Student: The starting design is this nanobody: EVQLVESGGGLVQPGGSLRLSCAASGFTVSSYHMSWVRQAPGKGLEWIGRIMYDGDIFYNPSLKSLVTISRDNSKNTLYLQMNSLRAEDTATYYCATGSPYPGSPNFADYWGQGTTVTVSS

Its target is the Mll2222 protein from Hyphomicrobiales: MTINSSIRFRPAEPADAAAIRDIVRSAYGKWVPVIGREPLPMRADYGKAVAEHPFELAVADGRIVGMIETMLAGDHLWIENVCVAPQAQGKGIGRLLLERAEQKALEAGRAELRLLTNGAFEANVLLYKRHGYTINREEPFMGGMTVYMSKKLTR

A model of the two together, with the target as the first chain:
């Protein structure tokens, strides 16, 4: 795994809750006018969530610039959330967070990662495909499309 | 029209049990990820757990010993069984589902008005 020397990864700690909340709110805020309320991630208690859920942080120049939340399943690792701060986007941080999740899956004895995403965002689907994810299922819902993707790991 | 209606809340003594229901209409619950969340008065939302479309269930580690999520596909209904209730479990409980947002799987567009659980002697 190649890591940019200016970017480091570490587990989240309770003191990071405010920074995580800020990143999540900046990433999801654009959806408020679309759905008429704050999305659930914007309303979460990150003080509790950080203490209770696996979060990995990407840190650049002493600042938290991204995060990934995962959940361990019986036969795979589920990627729950990947957020990169707007000012840090376009620098490959999202890719590094995904590679970090693959490492976590192998460490936990899982040979597969799974996620879902919005099919209307073709650039994200293509990004996951470039990283070895394949589409397993497409599900229409209320005029949108939920795309389920997975990546099998070879060790 | 997509609707989620939570029920089964009420007043319960410490140590008691409750089973909450989330009746869904306008979609099939087994085709989507379904979540339970709660909000204590004056606090932010706390995630309780999620049942995946394929049947896998994830729980908040702090609540795992107290709660069980299940669904009855024939009734299009999601359940939350809560045991050994404590005063800190007093909250409004919501079920949720929906389309994902970009960069975030499992983000719900739809959730109910909630059902209130009060744990008090």
């Amino acid at each position: 795994m190649t890591i940019n020397s200016s970017i480091r990864f570490r587990p989240a700690e309770p003191a990071d809750a405010a920074a995580i909340r800020d990143i999540v709110r900046s990433a999801y805020g654009k959806w408020v006018p679309v759905i008429g309320r704050e999305p659930l991630p914007m309303r979460a208690d990150y003080g509790k969530a950080v203490a209770e859920h696996p979060f990995e942080l990407a840190v650049a120049d002493g600042r938290i610039v991204g995060m990934i939340e995962t959940m361990l399943a019986g036969d795979h690792l589920w990627i729950e959330n990947v957020c990169v701060a707007p000012q840090a986007q376009g620098k490959g941080i999202g890719r590094l967070l995904l590679e970090r999740a693959e490492q976590k899956a192998l460490e936990a004895g899982r040979a597969e990662l799974r996620l879902l995403t919005n099919g209307a965002f073709e650039a994200n689907v293509l990004l996951y495909k470039r990283h070895g994810y394949t589409i397993n299922r497409e599900e229409p819902f209320m005029g949108g499309m939920t795309v389920y993707m997975s990546k099998k790991l070879t060790r | 029209e997509v609707q989620l209606v939570e029920s089964g809340g009420g007043l319960v003594q410490p140590g008691g049990s409750l089973r909450l229901s989330c009746a869904a209409s306008g979609f099939t619950v087994s085709s989507y990820h379904m979540s339970w969340v709660r909000q204590a008065p004056g606090k932010g939302l706390e995630w309780i757990g999620r049942i995946m479309y394929d049947g896998d269930i994830f729980y908040n580690p702090s609540l795992k010993s107290l709660v069980t999520i299940s669904r009855d596909n024939s009734k299009n209904t999601l359940y939350l069984q809560m045991n050994s209730l404590r005063a800190e479990d007093t909250a409004t409980y919501y079920c949720a589902t929906g389309s994902p947002y970009p960069g975030s799987p499992n983000f719900a567009d739809y959730w109910g008005q909630g059902t209130t659980v009060t744990v008090s002697s």

How does the nanobody sit?

Tutor: Its Val2, Phe27, Tyr32 and Tyr110 gather around target Phe141. In CDR2, Met52 and Phe58 meet target Trp78, while Arg50 and Asp54 form salt bridges with target Glu80 and Arg114. Framework residues, including Leu45, Trp47 and Trp111, extend the interface. Numbering is sequential along each chain. All structures and binding changes here are computed predictions, not measurements.

Student: What does changing binder tyrosine 53 to aspartate do to the interaction?

Tutor: It greatly loosens the predicted interaction. This CDR2 ring lies against target Arg137 and Tyr148, and the mutant cannot be placed reliably. A negative charge near the arginine apparently cannot substitute for the ring.

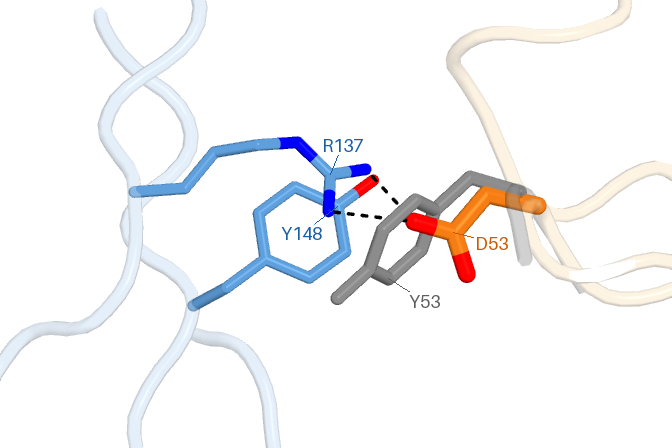
Tyrosine 53 (old, gray) to aspartate (new, orange), beside target Arg137 and Tyr148 (blue). The close-ups each come from a single predicted structure, whose polar contacts are dashed; only those that persist from model to model count as bonds in the text.

Student: Does tyrosine 32 to histidine strengthen, weaken or preserve binding?

Tutor: Strengthens it, by this estimate, making this mutant the current lead. Both CDR1 rings touch target Glu139 and Phe141 and hydrogen-bond to the Pro140 backbone, so the contacts leave the gain unexplained.

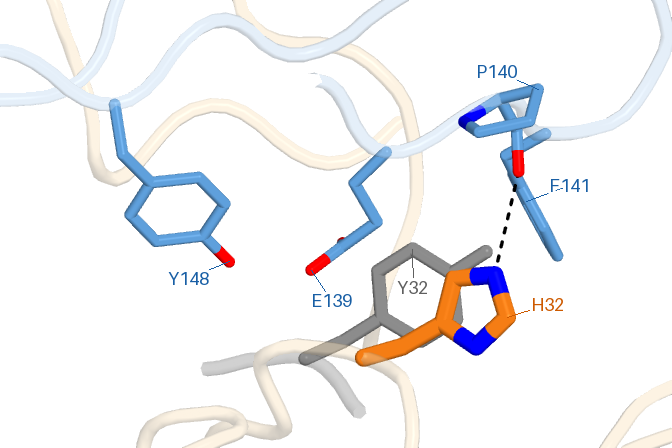
Tyrosine 32 to histidine, beside target Glu139, Pro140 and Phe141.

Student: Is histidine 32 to tyrosine, with proline 102 to glycine, better, worse or the same?

Tutor: Far worse in the prediction, with no dependable pose. It undoes the previous gain and removes a CDR3 proline resting on target Trp31 and Phe121. Glycine may also slacken the loop, but its share is uncertain.

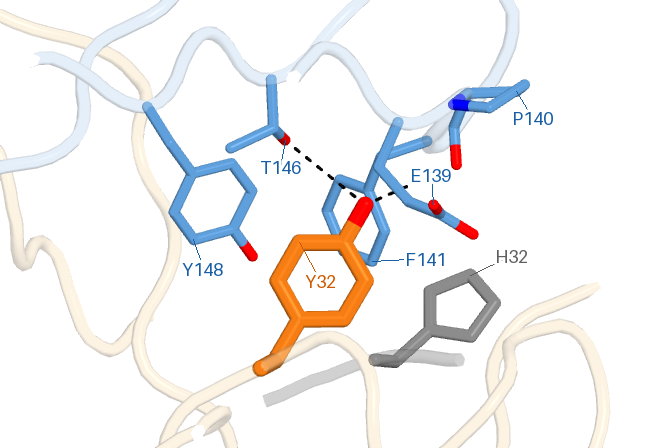
Histidine 32 to tyrosine, near target Glu139, Pro140 and Phe141.

Student: Does phenylalanine 107 to glycine enhance affinity?

Tutor: Yes, predicted affinity is enhanced, and this becomes the current lead. CDR3 gives up contacts with target Pro39 and Pro41, and binder Leu45 leaves target Leu40. Those losses don't explain a gain; perhaps the loop settles more easily without the ring.

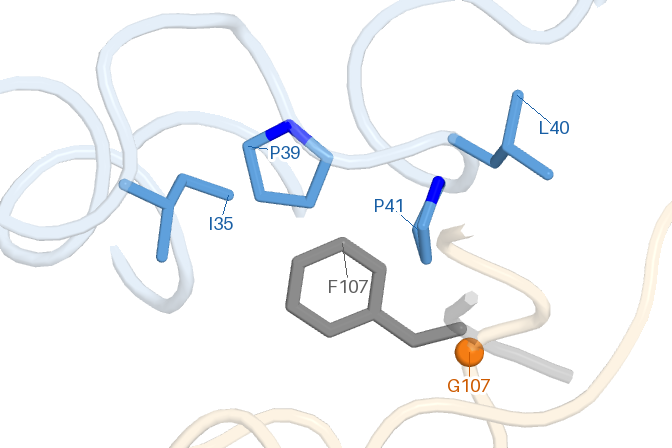
Phenylalanine 107 to glycine, near target Pro39, Leu40 and Pro41.

Student: Does histidine 32 to isoleucine tend to improve or spoil binding?

Tutor: It tends to spoil modelled binding. Isoleucine still touches target Glu139 and Phe141, so the cause is unclear, though a flat ring may fit there better than a branched chain.

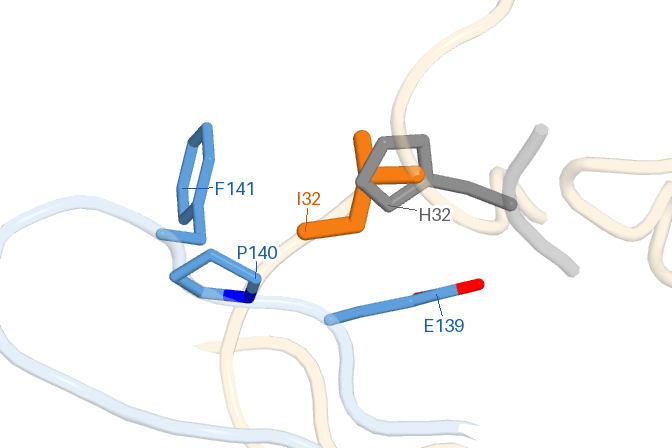
Histidine 32 to isoleucine, beside target Glu139 and Phe141.

Student: If phenylalanine 27 to histidine and tyrosine 53 to phenylalanine were the only differences, would binding remain the same?

Tutor: No, it is expected to decrease. Binder His27 in CDR1 still meets target Phe141, Phe53 still meets target Arg137 and Tyr148, and contacts even appear elsewhere. Either the more polar ring at 27 or the missing hydroxyl at 53 could be responsible.

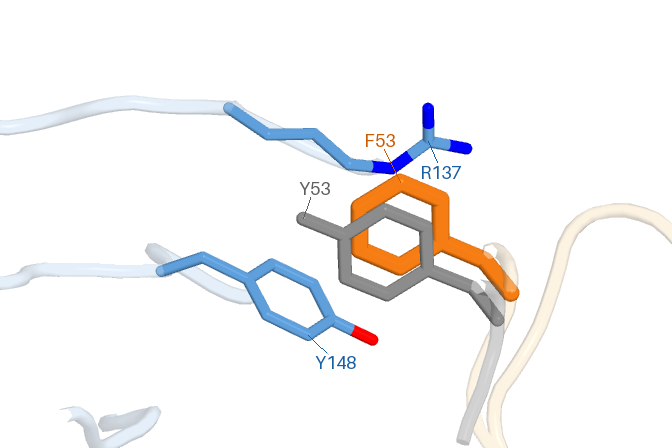
Tyrosine 53 to phenylalanine, beside target Arg137 and Tyr148.

Student: What do phenylalanine 27 to glycine and tyrosine 53 to leucine do?

Tutor: They sharply loosen the predicted interaction, leaving no trustworthy placement. The binder loses one ring against target Phe141 and another against Arg137 and Tyr148, plausibly weakening two anchors at once.

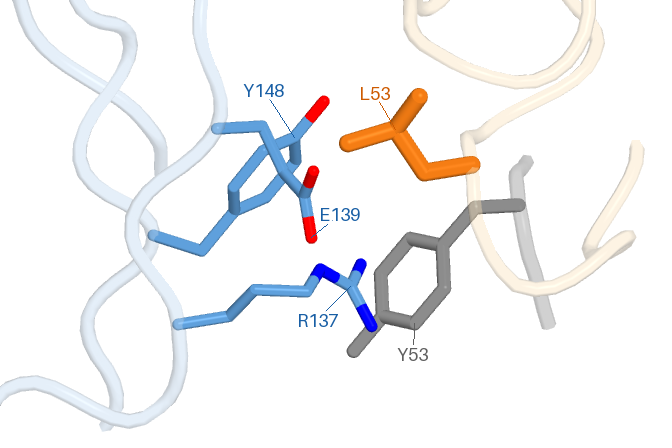
Tyrosine 53 to leucine, near target Arg137, Glu139 and Tyr148.

Student: What is your best estimate for proline 105 to asparagine?

Tutor: It roughly preserves binding, by this estimate, so the current lead keeps proline. That CDR3 residue rests on target Tyr28, whereas asparagine hydrogen-bonds to target Tyr128 and the Leu116 backbone. The new bonds may only repay the lost packing and the cost of burying a polar group.

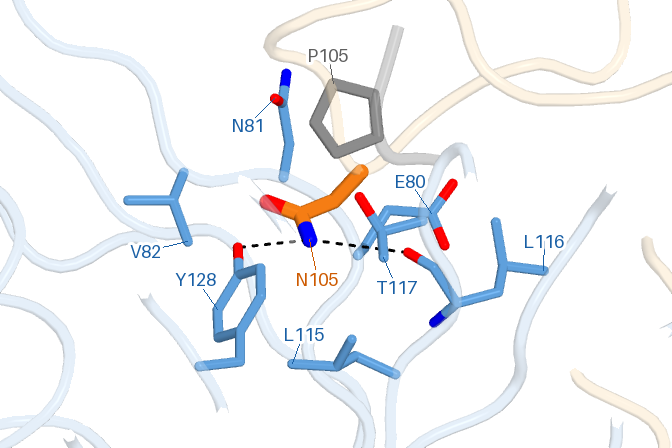
Proline 105 to asparagine, near target Leu116, Thr117 and Tyr128.

Student: Is proline 102 to tyrosine better, worse or the same?

Tutor: Far worse, as modelled. The position loses its packing against target Trp31 and Phe121, the binder shifts, and tyrosine only grazes target Tyr28, Pro41 and Glu80. The large ring seems to find no snug site.

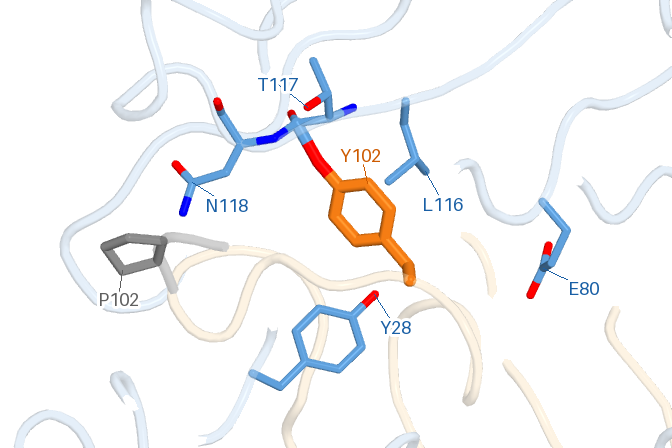
Proline 102 to tyrosine, near target Tyr28 and Glu80, with the old binder laid onto the new pose.

Student: Does isoleucine 57 to threonine, with proline 102 to glycine, enhance affinity?

Tutor: No, computed affinity is diminished. Neither residue at CDR2 position 57 touches the target consistently. Gly102 gives up target Trp31 and Phe121 as the pose moves, a plausible cost here, although an indirect effect of threonine remains possible.

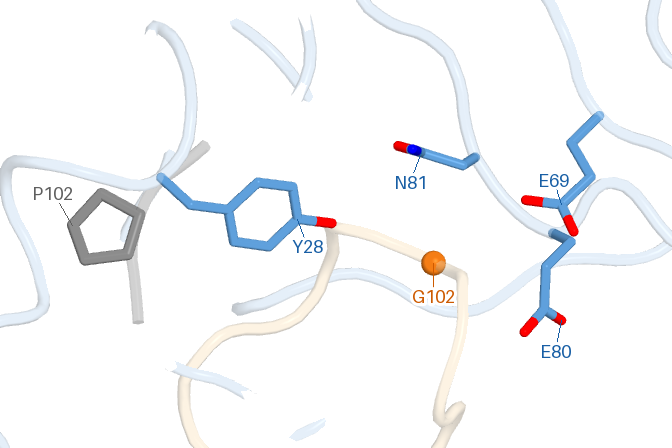
Proline 102 to glycine, near target Tyr28, Glu80 and Asn81, with the old binder laid onto the new pose.

Student: Do tyrosine 53 to threonine and glycine 107 to arginine improve or spoil binding?

Tutor: They spoil predicted binding badly. Threonine hydrogen-bonds to target Arg137 but loses the ring's packing there and on Tyr148. Arginine merely brushes target Tyr28, Pro41 and Glu80, so it may add bulk and charge for little return.

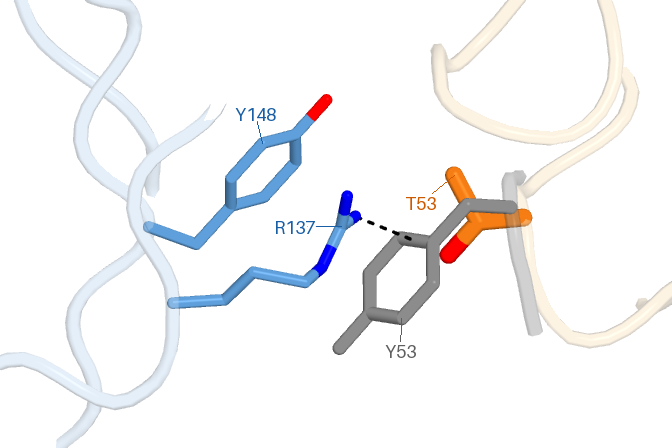
Tyrosine 53 to threonine, beside target Arg137 and Tyr148.

Student: With only phenylalanine 27 to methionine and serine 31 to glycine, would binding remain the same?

Tutor: No, it is predicted to decrease. Methionine still reaches target Phe141, but binder position 31 loses its backbone hydrogen bond to target Arg137. Both replacements add flexibility, which may leave CDR1 less firmly seated.

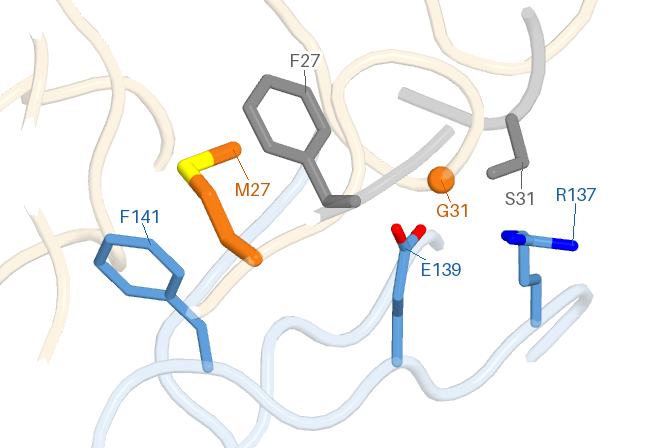
Serine 31 to glycine and phenylalanine 27 to methionine, near target Arg137, Glu139 and Phe141.

Student: What do tyrosine 101 to leucine and asparagine 106 to phenylalanine do?

Tutor: Nothing notable; the modelled interaction holds and the current lead stays. In CDR3, position 101 trades target Ile35 and a backbone bond to Asn118 for Tyr28, Trp31, Pro39 and Phe121. Binder position 106, previously scarcely engaged, meets target Leu40 and Ala44. Gains and losses may cancel.

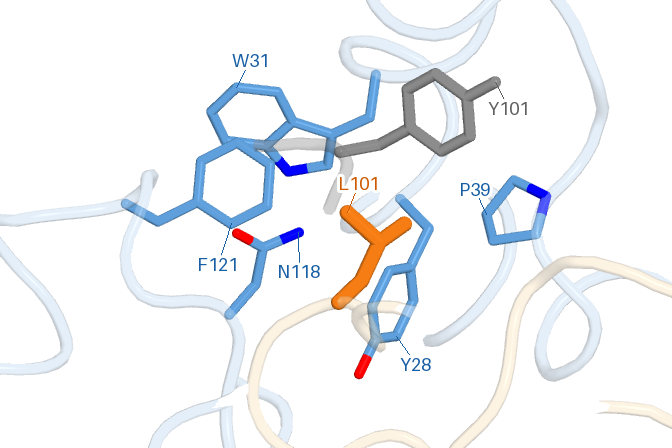
Tyrosine 101 to leucine, near target Tyr28, Trp31 and Phe121, with the old binder laid onto the new pose.

Student: What is your estimate for phenylalanine 58 to arginine, proline 100 to histidine, glycine 103 to leucine and aspartate 109 to valine together?

Tutor: They weaken binding, by this estimate. Binder Arg58 loses target Trp78, while positions 100 and 109 lose backbone hydrogen bonds to target Asn118 and Arg37. Binder Leu103 gains packing and a backbone bond with target Val82, apparently too little to compensate. No single replacement can be blamed.

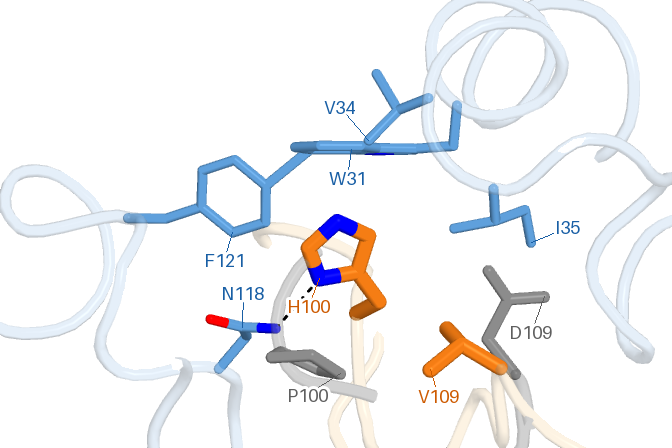
Proline 100 to histidine and aspartate 109 to valine, near target Ile35 and Asn118, with the old binder laid onto the new pose.

Student: Is a mutant combining histidine 33 to asparagine, proline 102 to glycine, proline 105 to alanine and alanine 108 to methionine better, worse or the same?

Tutor: Better in the prediction, and it becomes the current lead. The new residues touch only lightly, giving up packing on target Leu116, Trp31, Phe121 and Tyr28. But the pose shifts, bringing binder Met52, Tyr53 and Phe58 against target Met71, Trp78 and Leu72, respectively. Removing both prolines may let CDR3 rearrange. Gly102 also appears in losing mutants, so its value may depend on its neighbours.

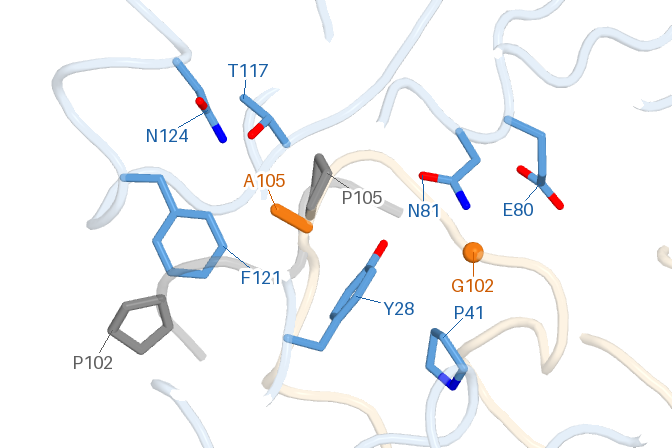
Proline 105 to alanine and proline 102 to glycine, near target Tyr28, Glu80 and Thr117.

Student: Do serine 31 to tyrosine and asparagine 106 to phenylalanine enhance affinity?

Tutor: Yes, predicted affinity is enhanced, and both join the current lead. Binder Tyr31 rests on target Glu139, and its backbone bond moves from target Arg137 to Tyr148. Where asparagine hardly touched, Phe106 nestles against target Tyr28, Trp31 and Phe121, with a backbone bond to Asn118. Earlier, Phe106 lay elsewhere, so the shifted pose may be what brings this aromatic patch within reach. Either replacement could carry the gain.

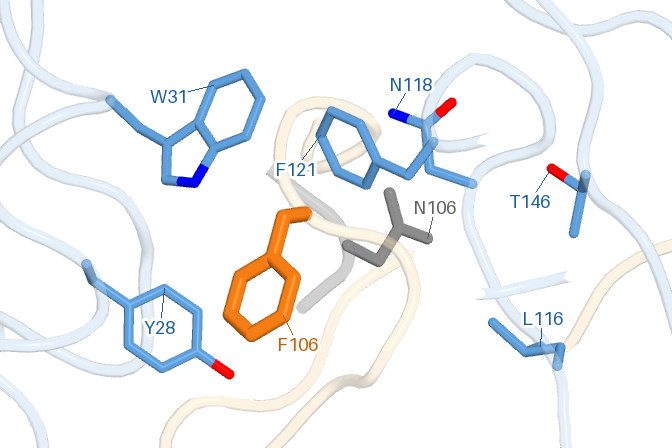
Asparagine 106 to phenylalanine, among target Tyr28, Trp31, Asn118 and Phe121.

Student: Does methionine 52 to asparagine tend to improve or spoil binding?

Tutor: It tends to spoil predicted binding. Methionine lies against target Met71 and Trp78, whereas asparagine only skims Trp78. It is probably too short and polar for this hydrophobic patch.

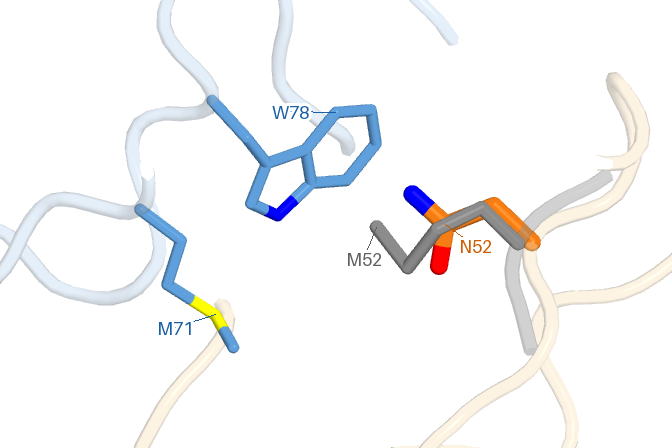
Methionine 52 to asparagine, beside target Met71 and Trp78.

Student: Which design is best overall?

Tutor: The current lead, predicted to bind far better than the start. It carries Tyr31, His32, Asn33, Gly102, Ala105, Phe106, Gly107 and Met108: EVQLVESGGGLVQPGGSLRLSCAASGFTVSYHNMSWVRQAPGKGLEWIGRIMYDGDIFYNPSLKSLVTISRDNSKNTLYLQMNSLRAEDTATYYCATGSPYGGSAFGMDYWGQGTTVTVSS

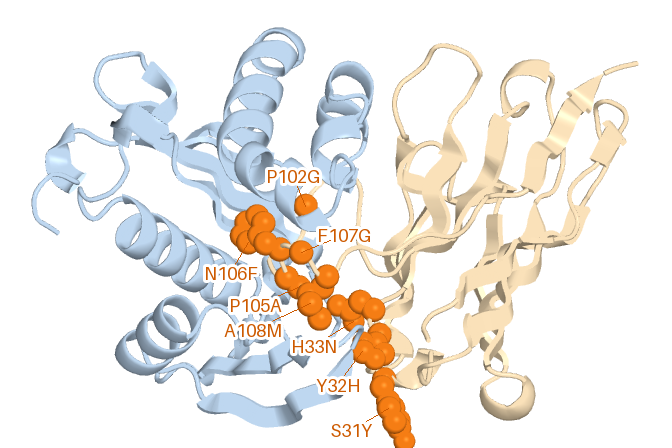
The final complex, with the target pale blue, the binder pale orange and the changed side chains as orange spheres.

Student: What does this target want from a binder?

Tutor: The predictions favor covering its aromatic patches. That means binder Tyr53 against target Trp78 and Tyr148, hydrophobic Met52 and Phe58 around target Met71, and the rings of Phe27 and His32 on target Phe141. Single replacements support positions 32, 52 and 53 most directly. The salt bridges from binder Arg50 and Asp54 and much of the framework contact persist, though no mutant tests them.

In CDR3, they favor glycine at 107 and, in combination with other replacements, small residues at 102 and 105 with phenylalanine at 106 facing target Tyr28, Trp31 and Phe121. They disfavor replacing binder Tyr53, putting isoleucine at 32 or a short polar residue at 52, and placing bulky side chains at 102 or 107.